The target is the uncharacterized protein MJ0448 from Methanocaldococcus jannaschii.

Target sequence: MIKILVDNTAYKKFFAQHGFSALIEINNKRILFDAGQNSITLRENLRLFNEKEGFDYIVLSHGHYDHCDGLKYVIENDLINGKVIAHKDAFLDKYAGNRYIGIDEEIKEYLLKKADLEIIEEPYKIDKDIIVSGYVPREYEYEMEEFQCIKDGKRVKDEVNDDMFLIAKGILITGCSHSGIINVVEYGKKLSEIKGVLGGFHLVGVSDNYLNRIVDYFKSQDFWIMPMHCTGFKALTKLSQLNNFVYGHVGKIIGI

Starting nanobody, numbered sequentially along its chain: QVQLVESGGGMVQPGGSLRLSCAASGFTFSDYRMSWVRRAPGKGPEWVSTISWSKGSTSYADSVKGRFTISRDNAKNTLYLQMNSLKPEDTALYYCARDEIYYESGFDYWGQGTQVTVSS

Co-folded model of the target and the binder:
Amino acid sequence: MIKILVDNTAYKKFFAQHGFSALIEINNKRILFDAGQNSITLRENLRLFNEKEGFDYIVLSHGHYDHCDGLKYVIENDLINGKVIAHKDAFLDKYAGNRYIGIDEEIKEYLLKKADLEIIEEPYKIDKDIIVSGYVPREYEYEMEEFQCIKDGKRVKDEVNDDMFLIAKGILITGCSHSGIINVVEYGKKLSEIKGVLGGFHLVGVSDNYLNRIVDYFKSQDFWIMPMHCTGFKALTKLSQLNNFVYGHVGKIIGI
Amino acid sequence: QVQLVESGGGMVQPGGSLRLSCAASGFTFSDYRMSWVRRAPGKGPEWVSTISWSKGSTSYADSVKGRFTISRDNAKNTLYLQMNSLKPEDTALYYCARDEIYYESGFDYWGQGTQVTVSS
């Protein structure tokens, strides 16, 4: 079972917030994939789902504040029962222009010093049905917003090498797809059969040519798509015309 | 109801200092990133500074870097902007804003603003 906990769009009683989070429950494991932007939205949406238990795994799709800073709630309420899985670059100081967009410093300090942190670069199996991608190879051309980070005291281009996805029983879950959504899906196909793809496709602000290529790519696929979060309104209007489109929002429950 | 109330503006000579405050209510202040935005006469909004939900991470526009310092007191639900070495170009209406900036422009709540005038 997959529950959408945080997204830019919410259904009925749920709260919307710029960010992403999903709860995955399978094989007696509770996995939190991202935590959204803040404590209140994550807390209240968990309460509305009657979700009270801690998490056996936390997976960080990448080190941006709108995917990680809801961990303040999780940390303060002692809800981490097991491992936190991330790429090492998730903890870099990250910028969009002059704006800091990385993980909050107190959360980062807790994760690095106190958590049972599993740093990965290669595919990581939680069990037979659950795999975290690790680094996503950039084999296909894609458009990406320009980001920066601090490495060895220097401000450099951030390729977002920490961008990762999770597959649970053939459902691919992505945070923002900073590797390019085609790279995410094609690498996912090497790791598992794909029945559906959900999360942020990061198509806000892309060229019309690239957007048309993405639409054509998904039109030819035999799995469903649920684009959310950073996908953007223009991209959603085009993708929603595909037969395999599913409308996503906070409050959505996906059976697996 | 979310409310943001700015104060501490005024008239000051070039090279002077001012400290702006923003009182926040109607939400859990410590759960949000906060920003200062300014609007000069006849211009659109200009981002000035952002602070993370904790006190750890700050960022500044190039035009104010080294002169302005953003801070917050989560116990008092208050955002601050210390403005030093003020220039005539800093003359603007200064807004406190709850920051939602990630790949999409915008602030979801704004105060009414406090006027800063820098002139000799």
């Amino acid at each position: 079972m997959i529950k959408i906990l945080v997204d830019n769009t919410a259904y009925k009683k749920f709260f919307a917030q710029h960010g992403f989070s999903a709860l995955i429950e399978i094989n007696n494991k509770r996995i939190l994939f991202d935590a959204g932007q803040n404590s209140i939205t994550l807390r209240e949406n968990l309460r509305l789902f009657n979700e009270k238990e801690g998490f056996d795994y936390i997976v960080l799709s990448h080190g941006h504040y709108d995917h990680c800073d809801g961990l303040k709630y999780v940390i303060e309420n002692d809800l981490i029962n097991g491992k936190v899985i991330a790429h090492k670059d998730a903890f870099l100081d990250k910028y969009a222009g002059n704006r800091y967009i990385g993980i909050d410093e107190e959360i980062k300090e807790y994760l690095l010093k106190k958590a049972d942190l599993e740093i990965i670069e290669e595919p990581y199996k939680i069990d037979k049905d659950i795999i975290v991608s690790g680094y996503v190879p950039r084999e296909y051309e894609y458009e990406m917003e320009e980001f920066q980070c601090i490495k060895d005291g220097k401000r450099v281009k951030d390729e977002v090498n920490d961008d990762m996805f999770l597959i649970a029983k053939g459902i691919l879950i992505t945070g923002c797809s900073h590797s390019g959504i085609i790279n995410v899906v094609e690498y996912g196909k090497k790791l598992s059969e794909i029945k559906g793809v959900l999360g942020g496709f990061h198509l806000v602000g892309v060229s019309d040519n690239y957007l048309n290529r993405i639409v054509d790519y998904f039109k030819s696929q035999d799995f469903w798509i649920m684009p959310m979060h950073c996908t953007g309104f223009k991209a959603l209007t085009k993708l929603s015309q595909l037969n395999n489109f599913v409308y996503g929002h906070v409050g959505k429950i996906i059976g697996i | 109801q979310v409310q943001l109330v700015e104060s501490g503006g005024g008239m000051v000579q070039p090279g002077g200092s001012l400290r702006l405050s923003c009182a926040a209510s109607g939400f859990t202040f410590s759960d949000y990133r906060m920003s200062w935005v300014r609007r000069a006469p006849g211009k659109g909004p200009e981002w000035v500074s952002t602070i993370s939900w904790s006190k750890g991470s700050t960022s500044y526009a190039d035009s104010v870097k080294g002169r302005f310092t953003i801070s917050r007191d989560n116990a008092k639900n208050t955002l601050y902007l210390q403005m030093n070495s003020l220039k005539p170009e800093d003359t603007a209406l200064y807004y406190c804003a709850r920051d939602e900036i990630y790949y999409e422009s915008g602030f979801d709540y704004w105060g009414q603003g406090t006027q800063v005038t820098v002139s000799s």

Every structure and every effect on binding described here is a computational prediction rather than a measurement.

The first mutant carries T28→V in the binder's CDR1, and predicted binding stays equally poor. Neither it nor the starting design can be placed reliably on the target, so contacts offer no explanation. The starting design remains the reference, the best design so far, on which each new mutant is built.

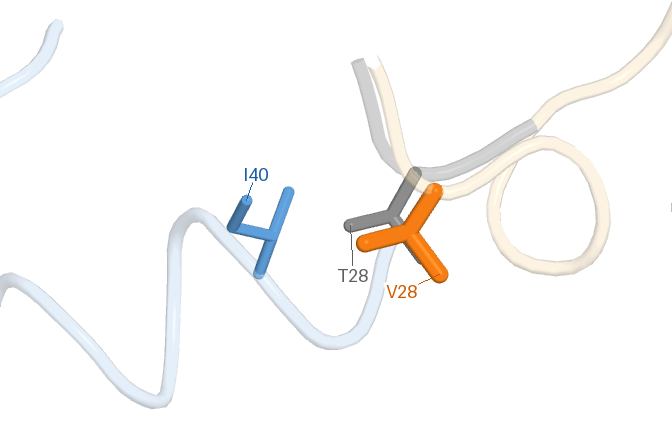
T28→V is shown near target I40, with the old side chain in gray, the new one in orange and target residues in blue. These views use one predicted model apiece and draw its polar contacts as dashes; some don't hold up in repeat predictions, and the text doesn't count them.

Y102→W, in CDR3, is expected to strengthen the complex greatly. The binder now adopts a defined pose, in which W102 lies against target H18 and Y65 and hydrogen-bonds to the latter. The broader indole ring plausibly supplies an anchoring surface that tyrosine cannot. This mutant becomes the reference.

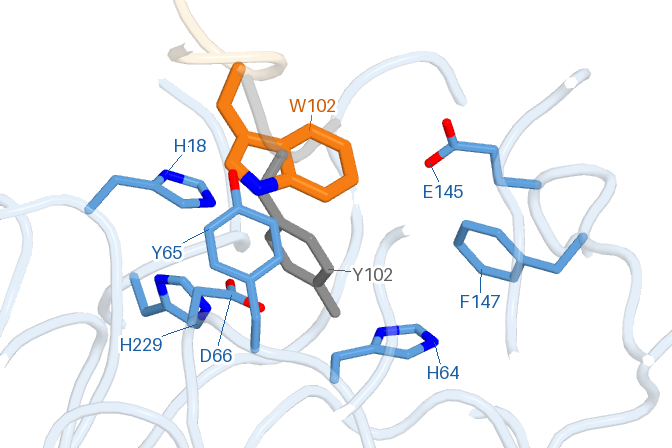
Y102→W is shown among target residues including H18, Y65, E145 and F147.

When K55→G + T58→Y + I101→T is modeled, the complex is essentially unaffected. In CDR2, position 55 has no lasting partner and position 58 only grazes target Y100, before and after. In CDR3, threonine exchanges isoleucine's packing against target Y65, R99 and I101 for contact with H18 and hydrogen bonds to H18 and R99. Gains and losses appear to cancel, and the reference is kept.

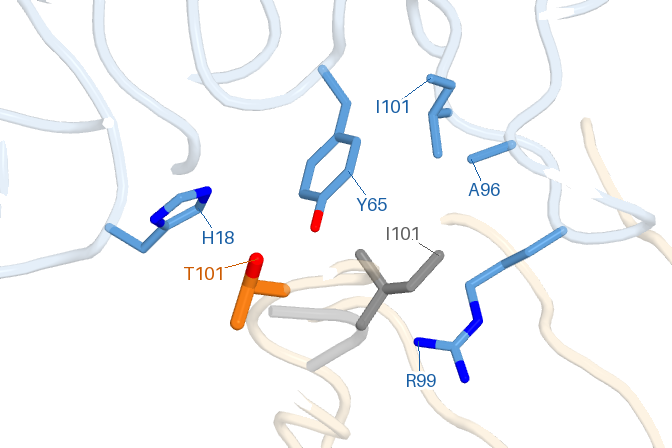
I101→T is shown with target H18, Y65, A96, R99 and I101.

Following K55→G + I101→T + G106→Y, the predicted complex is far less stable. The backbone of G106, in CDR3, hydrogen-bonds to target R99, whereas tyrosine makes no persistent contact. The other two substitutions are tolerated in the preceding mutant, so the loop may need glycine's small size or flexibility, although G106→Y is not tested alone.

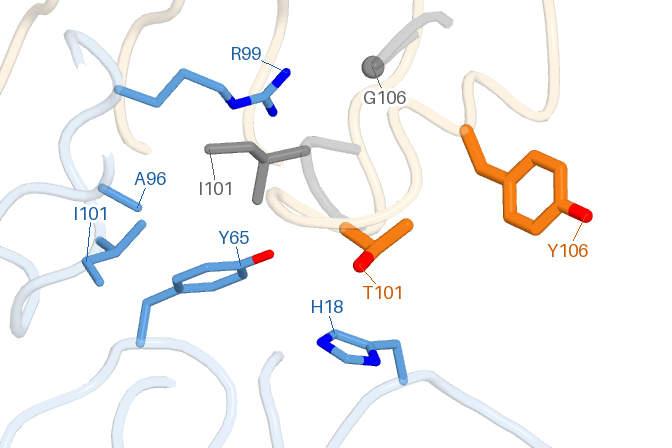
I101→T + G106→Y is shown with target H18, Y65, A96, R99 and I101.

The computed effect of K55→G + W102→Y + E104→G on binding is severely detrimental. The binder loses its defined pose. Its K55 and E104 have no regular target partners in the reference, so the likeliest cause is removal of the tryptophan that first established the interface.

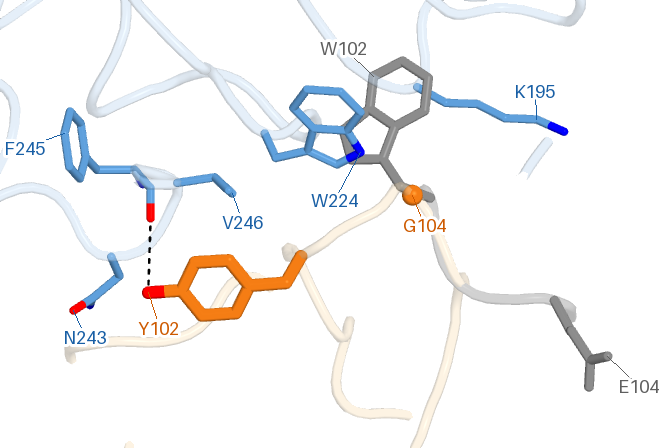
W102→Y + E104→G is shown near target K195, W224 and F245, with the old binder laid onto the new pose.

With T28→E + T50→V + T58→F, predicted binding improves. Where threonine only brushes target I40, E28 rests against it and forms a salt bridge with target R43. In CDR2, V50 loosens contact with target R99, and F58 remains marginal beside target Y100. The glutamate offers the most visible explanation, but its contribution is not isolated. All three substitutions enter the reference.

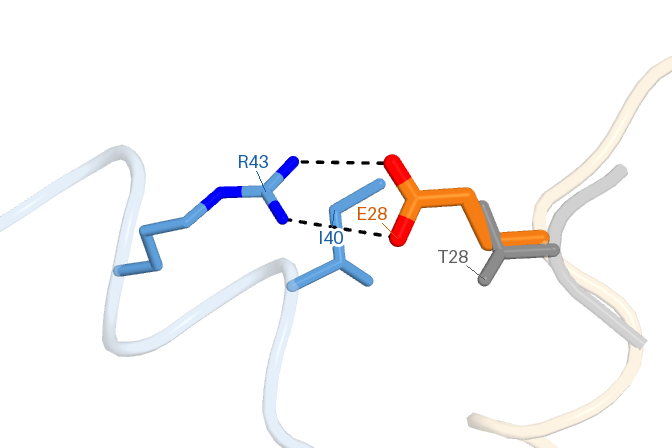
T28→E is shown with target I40 and R43.

Y32→H + I101→T + Y103→H is expected to weaken the complex. The new residues hydrogen-bond to target N38, H18 and E145, respectively, but position 32 stops packing against target I40, and position 101 against target Y65, R99 and I101. Polar bonds, which compete with water, may not repay that lost packing here.

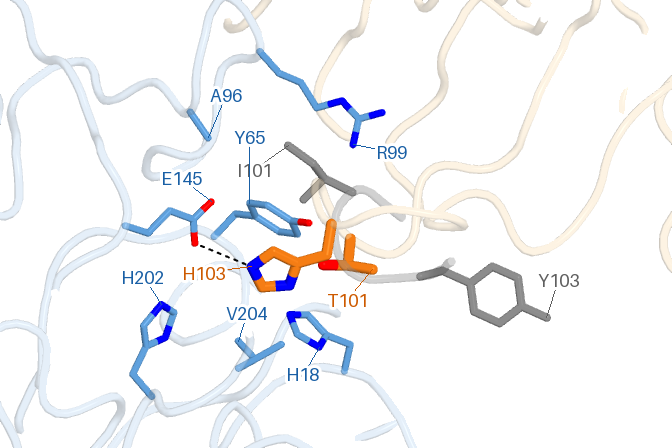
I101→T + Y103→H is shown with target residues including H18, Y65, E145 and V204.

When S30→D + I101→T is modeled, the complex is destabilized. In CDR1, aspartate turns a hydrogen bond with target K72 into a salt bridge, while T101 again engages target H18. Elsewhere, binder W53 and W102 lose packing against target E106 and H18, respectively, which may help to outweigh the new charge pair.

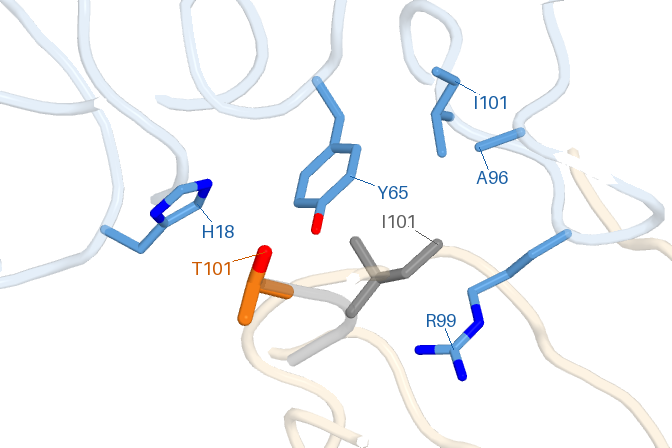
I101→T is shown beside target H18, Y65, A96, R99 and I101.

Following F58→Y + I101→T + Y103→H, the predicted complex is about equally stable, and the reference stands. Y58 skims target Y100, T101 makes its usual exchange, and H103 lightly meets target H18 and E145. Unlike the earlier mutant containing T101 and H103, this one keeps Y32, suggesting some value in that tyrosine, although position 58 also differs.

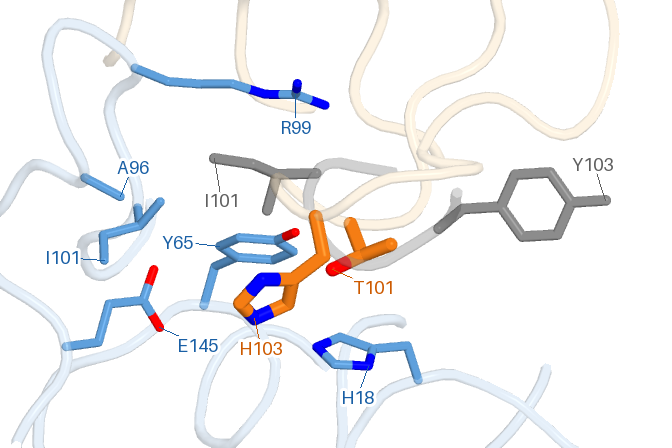
I101→T + Y103→H is shown with target residues including H18, Y65, R99 and E145.

The computed effect of S30→D + Y32→H + F58→Y + S105→Y is roughly neutral. D30 gains the salt bridge to target K72, but H32 has only glancing contact with target I40, and binder I101 loses its packing. Neither new tyrosine adds a contact. The changes seem to offset one another, and none is retained.

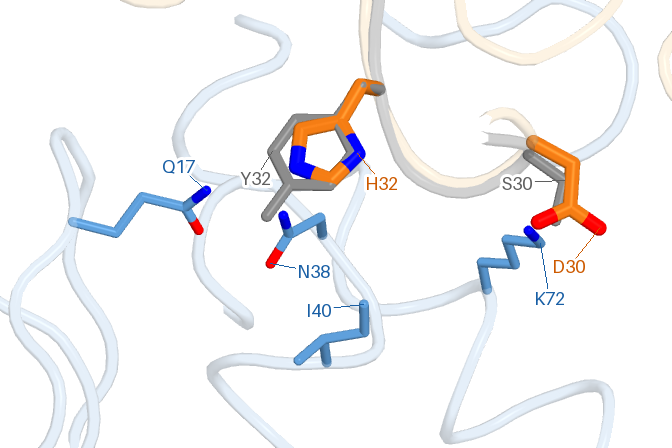
S30→D + Y32→H is shown with target Q17, N38, I40 and K72.

With S30→D + K55→G + I101→V, predicted binding improves. D30 again pairs with target K72, G55 just reaches target D104, and V101 settles against target H18 in place of isoleucine's former partners. Valine resembles threonine in shape but lacks its hydroxyl, so the contrast with S30→D + I101→T suggests that a nonpolar group suits this site. K55→G may also contribute, however. All three are carried into the new reference.

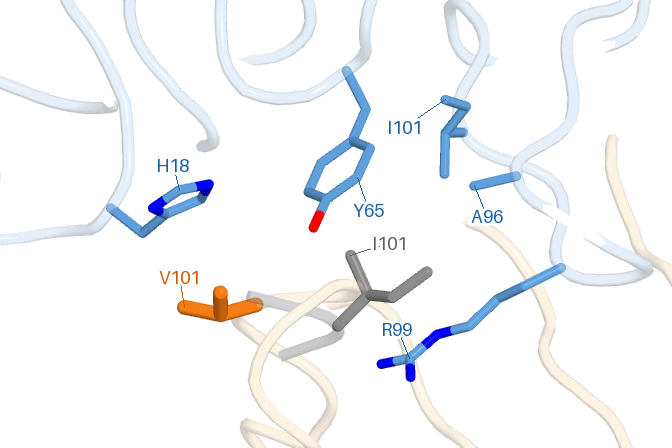
I101→V is shown with target H18, Y65, A96, R99 and I101.

K65→Y + V101→T + Y103→H is expected to weaken the complex slightly. Replacing framework K65 removes a positive charge near target R155, but also a hydrogen bond to target N98. Y103, which in this reference lies against target H18 and V204, gives way to a histidine with only faint contacts. The hydrogen bonds added by T101 apparently fall short of compensating.

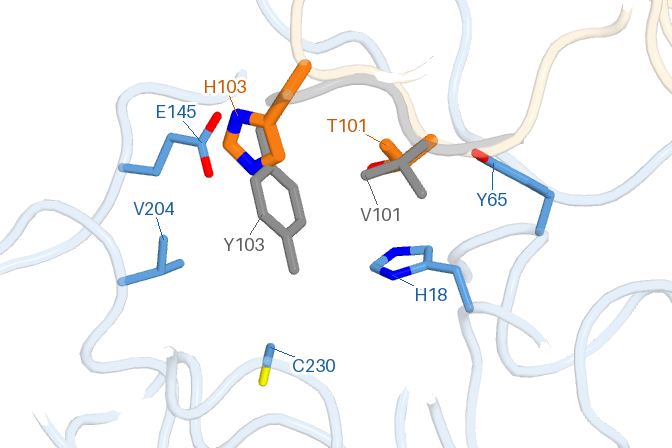
V101→T + Y103→H is shown with target H18, Y65, E145, V204 and C230.

When S54→Y is modeled, the complex is strongly destabilized. This CDR2 serine hydrogen-bonds to target D104 through both backbone and side chain. Tyrosine preserves contact with target E106 but loses both bonds, and neighboring binder W53 no longer packs against E106. The bulky ring probably cannot place its hydroxyl where serine does.

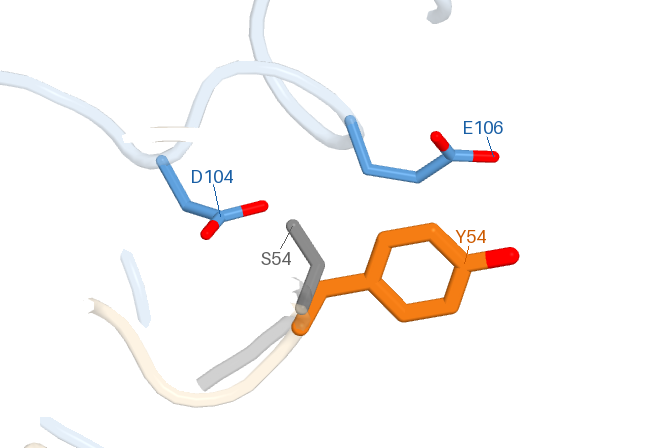
S54→Y is shown with target D104 and E106.

Following F58→K + K65→E + V101→T, the predicted complex is less stable. K58 stays peripheral, and T101 again adds bonds to target H18 and R99. Although glutamate could in principle attract target R155, E65 finds no steady partner and forfeits lysine's bond to target N98. That loss may contribute, but the three effects cannot be separated.

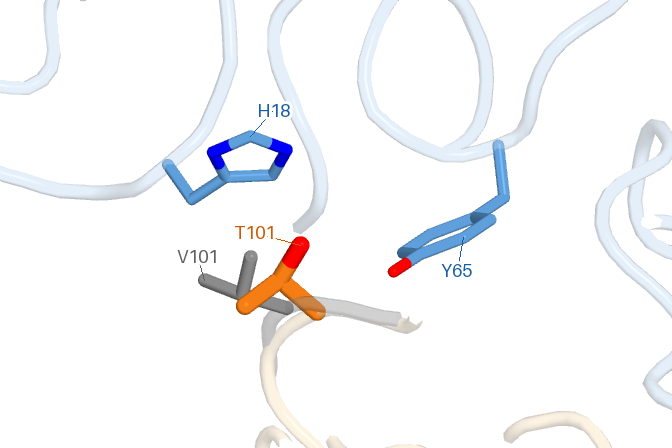
V101→T is shown with target H18 and Y65.

The best design overall therefore carries T28→E + S30→D + T50→V + K55→G + T58→F + I101→V + Y102→W. It has a confidently modeled interface and is predicted to bind far better than the starting nanobody.

Final sequence: QVQLVESGGGMVQPGGSLRLSCAASGFEFDDYRMSWVRRAPGKGPEWVSVISWSGGSFSYADSVKGRFTISRDNAKNTLYLQMNSLKPEDTALYYCARDEVWYESGFDYWGQGTQVTVSS

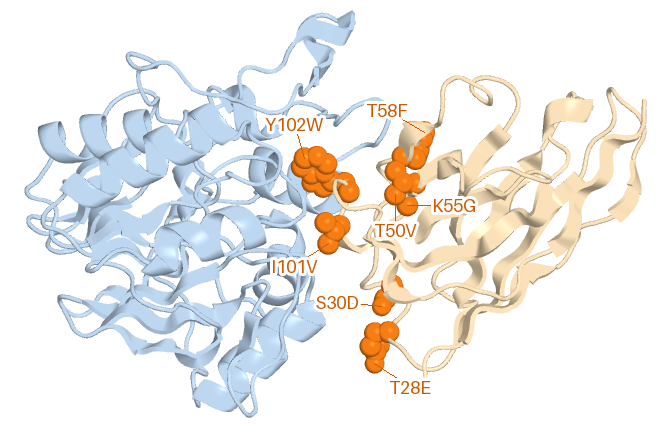
The final complex is shown with the target in pale blue, the binder in pale orange and side chains that differ from the start as orange spheres.

Against this target, the predictions most clearly favor tryptophan at binder position 102, which ultimately packs against target Y65, A96, I101, E145 and F147, and serine at 54, which bonds to target D104 beside the extensively packed binder W53. On the weaker evidence of combined substitutions, they favor a small nonpolar residue at 101 against target H18, aspartate at 30 joining binder D31 at target K72, and glutamate at 28 against target I40, although its salt bridge is absent from the final model. Binder Y32, K65, Y103 and G106 appear worth keeping. The predictions argue against tyrosine at 54 or 102, and probably at 106, and give no reason to adopt threonine at 101: despite its extra hydrogen bonds, no mutant containing it surpasses its reference.